The target is an Activator of Hsp90 ATPase homologue 1/2-like C-terminal domain-containing protein from unclassified Thermoplasmatales.

Target sequence: MKSTLKKGVTIKKRPEAVWKALTDPAMTKRWIMGLEVSSEWVAGGPITRKGFKDGNEIIHKGTIRSAEVLKTLQFTDFGMELGLYDTPENYTRITYNLSFNGSGTMLSVVEDHFNGNEKRYKDAEAFWEAVLSELKRTVES

Starting minibinder: MTEEEREQAERAIARFVLGSPDGDGDPEKDNPKLAKALRKVLTDDRIKEVKKRLAEVKKEPDFSFRALFAAYYEIKQELLAEAEKLL

Predicted complex (target, then binder):
């Protein structure tokens, strides 16, 4: 069973545009089905992604592990809908890395710390596969 | 399904397939050819299929919003590809 998920997309824009898409709530709303991100982007501080879909309030929360502007962003994630205890072993870790290659920005997304939860891994895999295409479309439009 | 229910479902599907992510545009006016093509794709049977797929995800015993979002985006990509073939 895989314990680490890695997906990537190349976006034909500079890192500043990709970084804004990851950190600006008006942008995250466009590619994460209406979820707005909120954080002060400092290590140890909170991060949330909140919204509504089909009459359901959606709350994902976590803590910023590190933030290097235009290069990397790492945070933990816990979905309030999961029916799991809100304890550290039930948080996953998400890492974004940006790398400019002269004509586009390569964005990699790594998610790990699934703690052997196969369903969360499969849902995350389907999620990232779908939303990274939308992120690319959103930033390049 | 009643005609009223079908029309409501069609509008909802068209809005999420064609709509601006921030909701400030009119997709029927922004891309009328694609909107017209999408209406041809959204037959009664296709609408029923879309509703069934989303309902099945929502009632999974291990429900997650990530699974729901993936289903929405997969449906959007399928419908756009079908509509674009009619352009």
């Amino acid at each position: 069973m895989k314990s680490t998920l890695k997906k990537g997309v190349t976006i034909k824009k500079r890192p500043e545009a990709v970084w804004k898409a990851l950190t600006d709530p008006a942008m995250t709303k466009r590619w994460i089905m209406g979820l707005e991100v909120s954080s002060e982007w400092v290590a140890g501080g909170p991060i949330t992604r909140k919204g509504f879909k089909d009459g359901n309030e959606i709350i994902h929360k976590g803590t910023i592990r590190s933030a290097e502007v235009l290069k990397t962003l790492q945070f933990t994630d816990f979905g309030m809908e999961l029916g799991l205890y809100d304890t550290p072993e039930n948080y996953t870790r998400i890492t974004y890395n940006l790398s400019f290659n002269g004509s586009g920005t390569m964005l990699s997304v790594v998610e790990d710390h699934f703690n052997g939860n196969e369903k969360r891994y499969k849902d995350a895999e389907a999620f990232w596969e779908a939303v990274l295409s939308e992120l690319k479309r959103t930033v390049e439009s | 399904m009643t005609e009223e229910e079908r029309e409501q479902a069609e509008r909802a599907i068209a809005r999420f397939v064609l709509g601006s992510p921030d909701g400030d545009g009119d997709p029927e006016k922004d891309n009328p050819k694609l909107a017209k093509a999408l209406r041809k794709v959204l037959t009664d049977d296709r609408i029923k299929e879309v509703k069934k797929r989303l309902a099945e995800v929502k009632k999974e015993p291990d429900f997650s919003f990530r699974a729901l979002f993936a289903a929405y985006y997969e449906i959007k990509q399928e419908l756009l590809a079908e509509a674009e073939k009619l352009l």

Every structure and every shift in binding described here comes from computation, with nothing measured.

We begin with D62G/R66Y, and the modelled interface deteriorates sharply. The binder's loop residue D62 lies against target K119 and makes a backbone hydrogen bond to it, whereas glycine only grazes that area. On binder helix 4, R66 forms salt bridges with target D77 and E111. Tyrosine gives these up, but hydrogen-bonds to E111 and still rests against target D123, A124 and F127. Either change could be responsible, and the starting design remains the current lead.

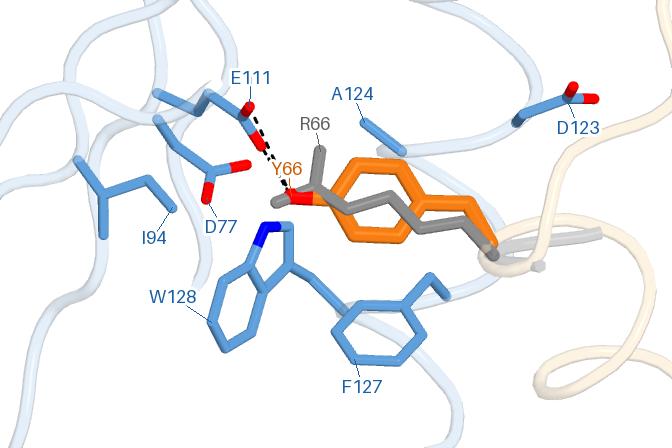
R66Y among target D77, E111, D123 and F127, with the old side chain gray, the new one orange and target residues blue. Each close-up shows one of several predicted models, with close polar atoms joined by dashes; some don't hold up in repeat predictions, and the text doesn't count them.

Next is P21R/R66A/Y73F, which comes out behind in the prediction. Alanine at 66 still touches target D123 and F127 but cannot reach the two carboxylates. Further along helix 4, F73 lacks the hydroxyl that bonded to the target backbone at W31 and M33, and sits against target A130, S133 and E134. Loop position 21 stays peripheral. The binder also settles differently, with its F65 moving onto target I32, M33 and L35.

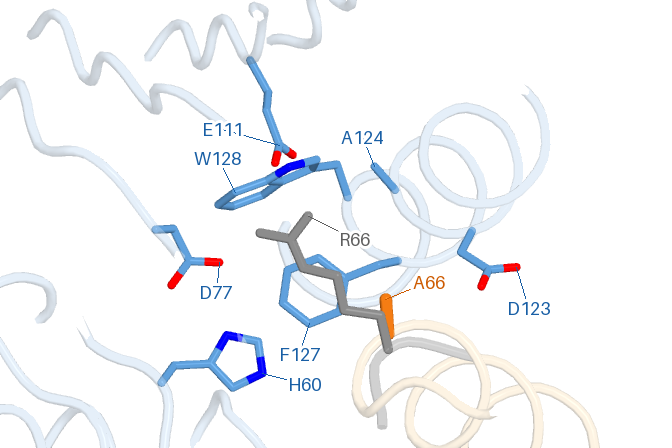
R66A near target D77, E111, D123 and F127.

With F63H/F65H, predicted affinity decreases steeply. F63, in the loop before helix 4, loses its contact with target E81. F65, on the helix itself, lies against target N56, I58 and E81, and histidine keeps a similar location but no longer makes the backbone hydrogen bond to E81. The salt bridges from binder K58 to target D54 and from binder R66 to target D77 also disappear. Smaller, more polar rings may cover this surface poorly.

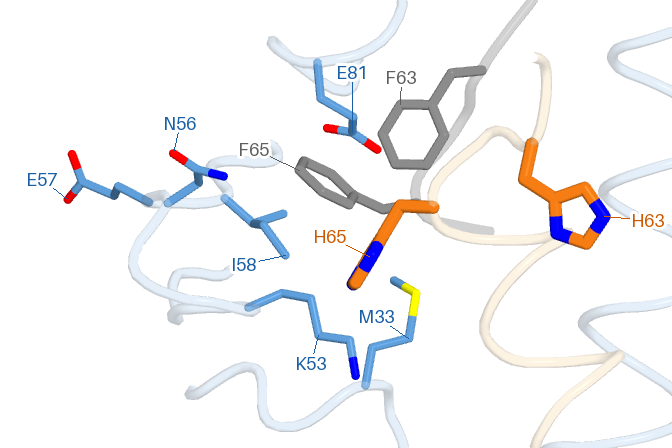
F63H and F65H beside target K53, N56, I58 and E81.

F63M/F69K is predicted to be very damaging, and the model cannot place the binder reliably. We can still reason from the old contacts. F69 on helix 4 sits among target I32, M33, L35, I58 and F127, a strongly hydrophobic group, with target K53 alongside. Lysine would bury a charge there, close to another positive one. That is a plausible cause, although the ring at 63 is lost too.

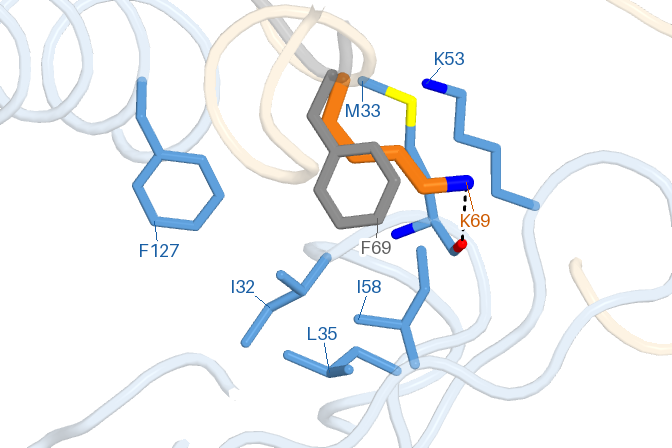
F69K with target I32, M33, L35, K53, I58 and F127.

The variant P27A/R66E/Y73E falls far behind in the prediction, again with no dependable placement. P27 is a loop residue without a lasting target contact. The other changes would put glutamate at 66 near target D77 and E111, and at 73 near target E134. Repulsion between acids is a reasonable suspicion at both sites.

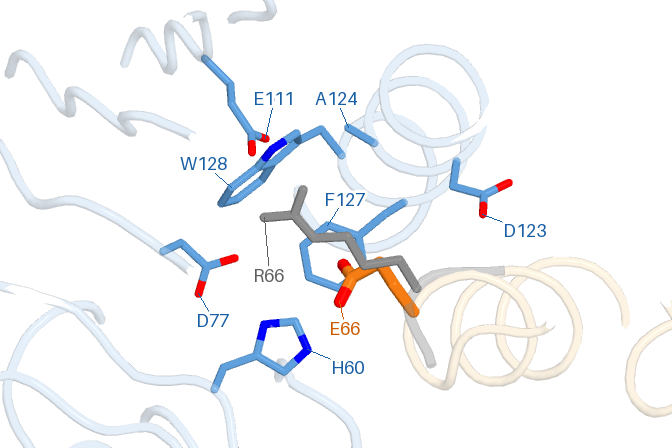
R66E, overlaid on the earlier design's pose, near target D77, E111 and D123.

For R66W/K76R, the modelled interface deteriorates badly, and the binding geometry is uncertain. Arginine at 76, on helix 4, could in principle keep the lysine's salt bridge to target E134. Tryptophan at 66 cannot keep the bridges to target D77 and E111, and may be too bulky for the space, though we don't see it tested alone.

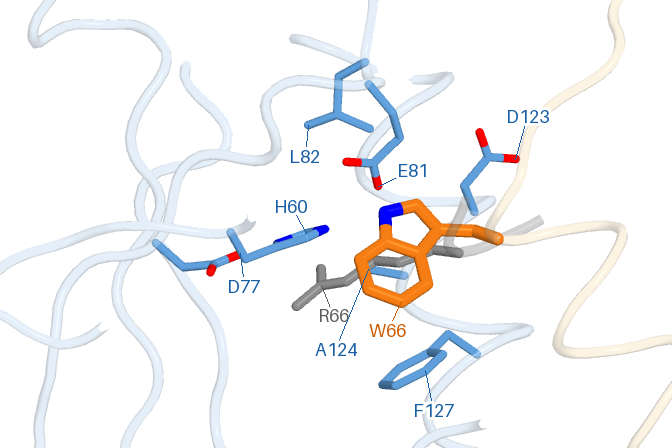
R66W with target H60, D77, E81, D123 and F127.

P21E/F65Q/R66Q is predicted to diminish binding greatly, leaving no trustworthy model of the complex. P21 only brushes target R30, so I'd look first at helix 4. Glutamines there remove both the ring against target I58 and the charge paired with target D77 and E111, and their flexible amides probably replace neither well.

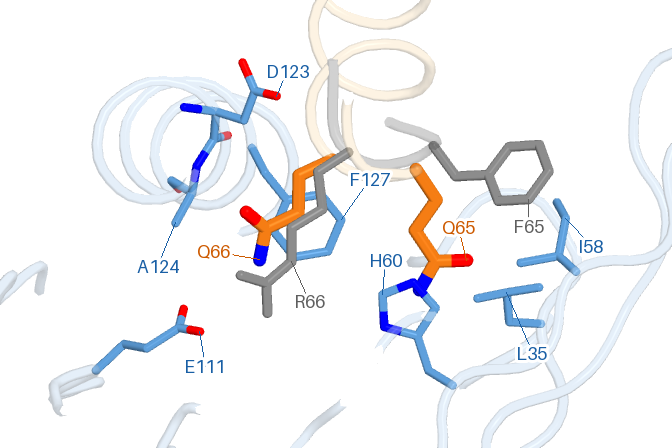
F65Q and R66Q, overlaid on the earlier design's pose, with target L35, I58, E111 and F127.

Now take K59D/R66Y/Y73F: predicted affinity increases, and this becomes the current lead. Position 59, on helix 3, has no persistent target contact before or after. Y66 trades the salt bridges for a hydrogen bond to target E111, with its ring against D123, A124 and F127 on a target helix. F73 gives up its hydrogen bonding and lies along that helix at A130, S133 and E134. Meanwhile, binder F65 shifts toward target I32, M33 and L35.

We have seen both helix 4 changes in variants that lost ground, so context matters. One reading is that F73 lets the helix reseat while Y66 fills space that alanine left empty, but no change is isolated.

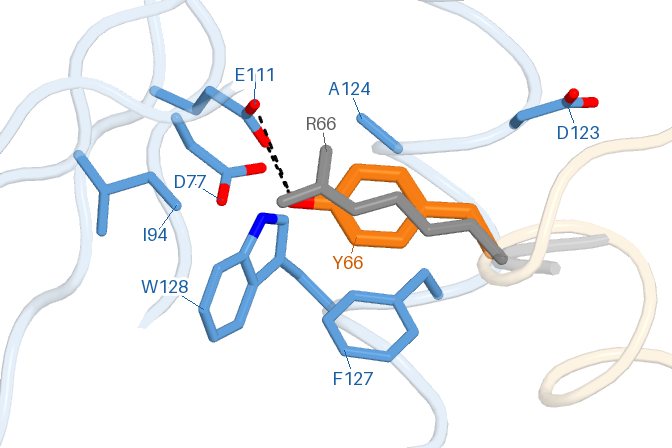
R66Y with target D77, I94, E111, D123, A124 and F127.

From this new lead, F65S/L68K/F73E is predicted to be highly damaging, with the binder's position unresolved. All three sites are on helix 4. F65 covers target I32, M33, L35, I58 and F127, L68 touches target M33, and F73 lies beside target E134. Making them polar or charged presumably strips away too much of the hydrophobic face.

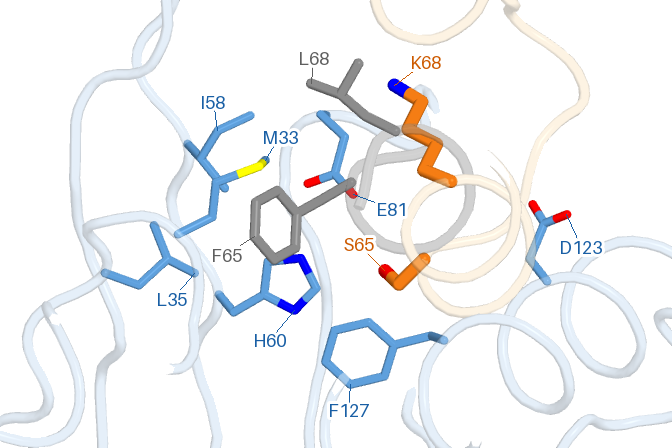
F65S and L68K, overlaid on the earlier design's pose, near target M33, L35, I58 and F127.

K58E/S64G comes out far behind in the prediction, and no clear arrangement emerges. On helix 3, glutamate would turn the salt bridge between binder K58 and target D54 into a repulsion. In the loop, glycine removes the serine hydroxyl available to hydrogen-bond with target D123, and may loosen the entry to helix 4. Either could matter.

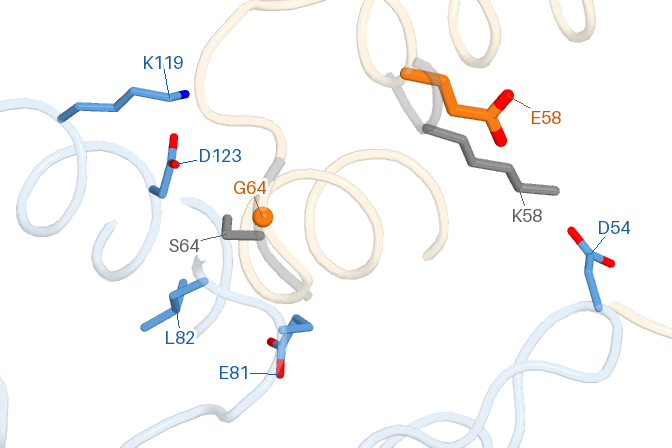
K58E and S64G with target D54, E81, K119 and D123.

E60D/F63Y is predicted to be tolerated, with essentially no change, so we keep the current lead. Both sites are in the binder's loop. Either acid at 60 makes only glancing contact with target K119, and tyrosine at 63 leans on target E81 as phenylalanine does, suggesting room for a hydroxyl. Binder E3 and R6 also reach target S141 and R137, respectively, without a net benefit.

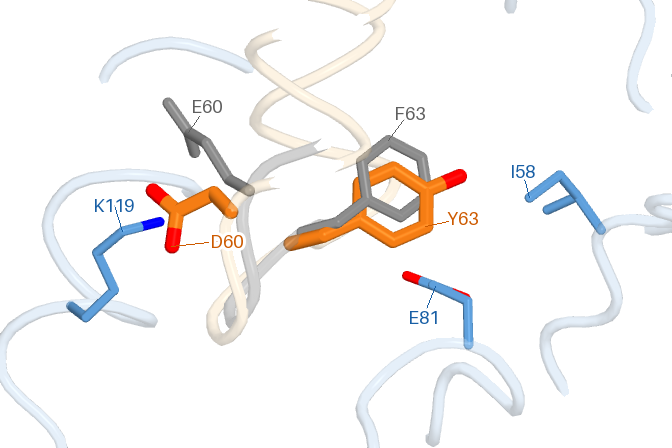
E60D and F63Y near target I58, E81 and K119.

With F65H/L68Y, the modelled interface deteriorates severely, and the model offers no convincing placement. Histidine would bring polar atoms into the hydrophobic patch that F65 covers, and tyrosine might crowd target M33 where L68 fits. Notice that keeping a ring at 65 has not been enough in either histidine variant.

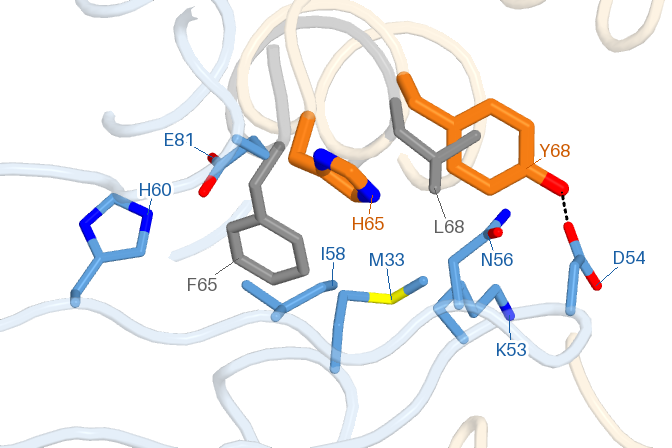
F65H and L68Y with target M33, K53, I58 and E81.

Predicted affinity decreases heavily for E49K/D62N/F65S. Position 49 on helix 3 stays clear of the target, and N62 preserves the aspartate's contacts with target K119, so the main visible difference is at 65. Serine gains hydrogen bonds to target H60 and E81 and still touches I58, but leaves I32, M33, L35 and F127. Binder L68 also loses target M33, and F69 is repositioned. The likely lesson is that new hydrogen bonds don't repay the lost hydrophobic burial.

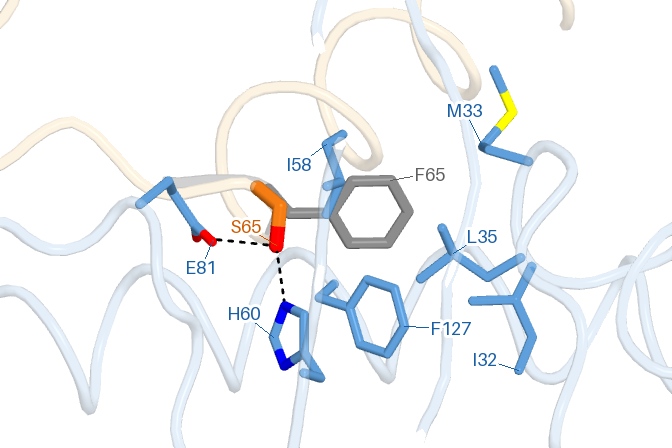
F65S among target I32, M33, L35, I58, H60 and E81.

K58R/A67V/F73W is predicted to diminish binding substantially, and where the binder sits becomes unclear. Arginine retains the charge that pairs with target D54. On helix 4, however, valine adds branching where A67 skims target K119 and D123, and tryptophan enlarges the ring against target A130, S133 and E134. Crowding is possible, but we have no reliable new contacts to confirm it.

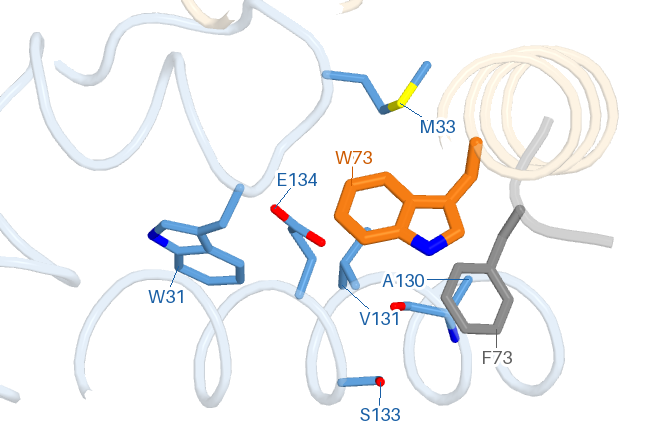
F73W near target W31, M33, A130, S133 and E134.

The loop variant P21V/E60M/F63L ends up far behind in the prediction. V21 makes fuller contact with target R30, but M60 drifts from target K119 and L63 scarcely reaches target E81. Binder D62 also loses its hold on K119, and binder K58 its salt bridge to target D54. The stretch leading into helix 4 seems to come loose, outweighing any gain at 21.

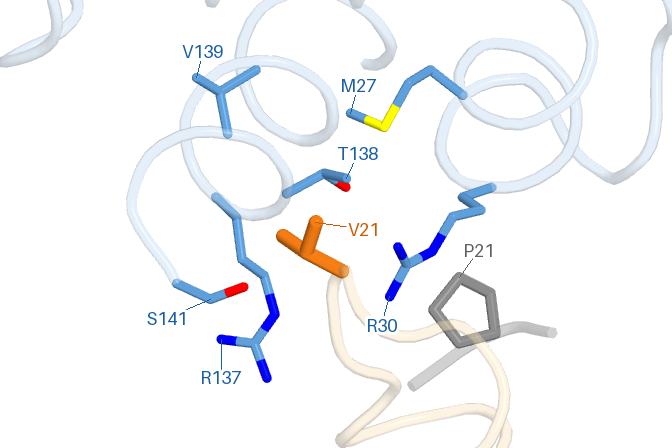
P21V, with the old binder overlaid on the new pose, near target M27, R30, R137 and S141.

K48A/A70V is predicted to boost binding, and we carry both changes forward as the current lead. Position 48 on helix 3 has no stable target contact in either form. On helix 4, A70 touches target A126, while valine reaches F127 as well, plausibly filling a small hydrophobic gap. E3 and R6 on binder helix 1 also come against target R137, although binder F65 loses target F127. Valine offers the more direct explanation, but an indirect contribution from K48A remains possible.

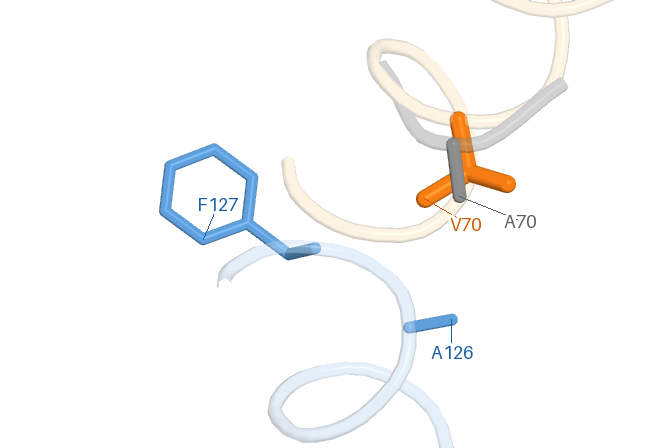
A70V against target A126 and F127.

For R6K/Y66H/A67T, predicted affinity decreases by a wide margin. R6 forms a salt bridge with target E134 and lies against R137, whereas lysine holds neither, and its helix 1 neighbors E3 and E7 lose their target contacts too. H66 stays against target D123, A124 and F127 but loses the hydrogen bond to E111, perhaps because it is shorter. T67 gains contact with target D123, which evidently does not compensate.

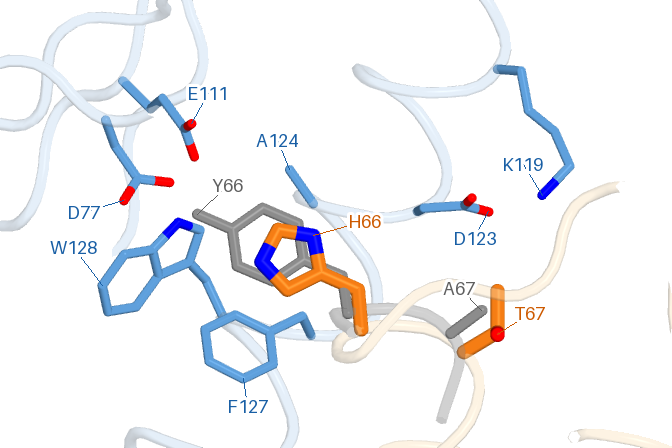
Y66H and A67T with target E111, K119, D123, A124 and F127.

The best design overall therefore carries K48A/K59D/R66Y/A70V/Y73F. It comes out far ahead of the start in the prediction, with a confidently modelled interface.

Final minibinder: MTEEEREQAERAIARFVLGSPDGDGDPEKDNPKLAKALRKVLTDDRIAEVKKRLAEVKDEPDFSFYALFVAYFEIKQELLAEAEKLL

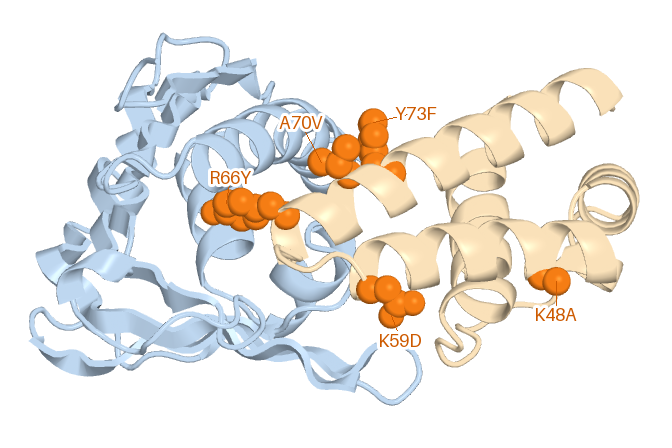
The final complex, with the target pale blue, the binder pale orange and side chains that differ from the start shown as orange spheres.

So what does this target want? The predictions favor a hydrophobic face on binder helix 4. Phenylalanines at 65 and 69, with leucine at 68, cover the target patch around I32, M33 and L35. Valine at 70 and phenylalanine at 73 follow the target helix from A126 to E134. At 66, the favored combination uses tyrosine, which both rests against target F127 and hydrogen-bonds to E111, though its success depends on the accompanying changes.

Around that core, the predictions favor phenylalanine or tyrosine at 63 against target E81, and keeping D62 at target K119 and S64 at target D123. Binder K76 and R6 supply positive partners for target E134, while binder E3 and E7 meet target R137 and S141.

They disfavor polar or charged replacements at 65 and 69, acids facing the target's carboxylates, tryptophan at 66 or 73, and glycine in the loop before helix 4. Since every variant combines changes, each of these preferences is an inference from the overall pattern.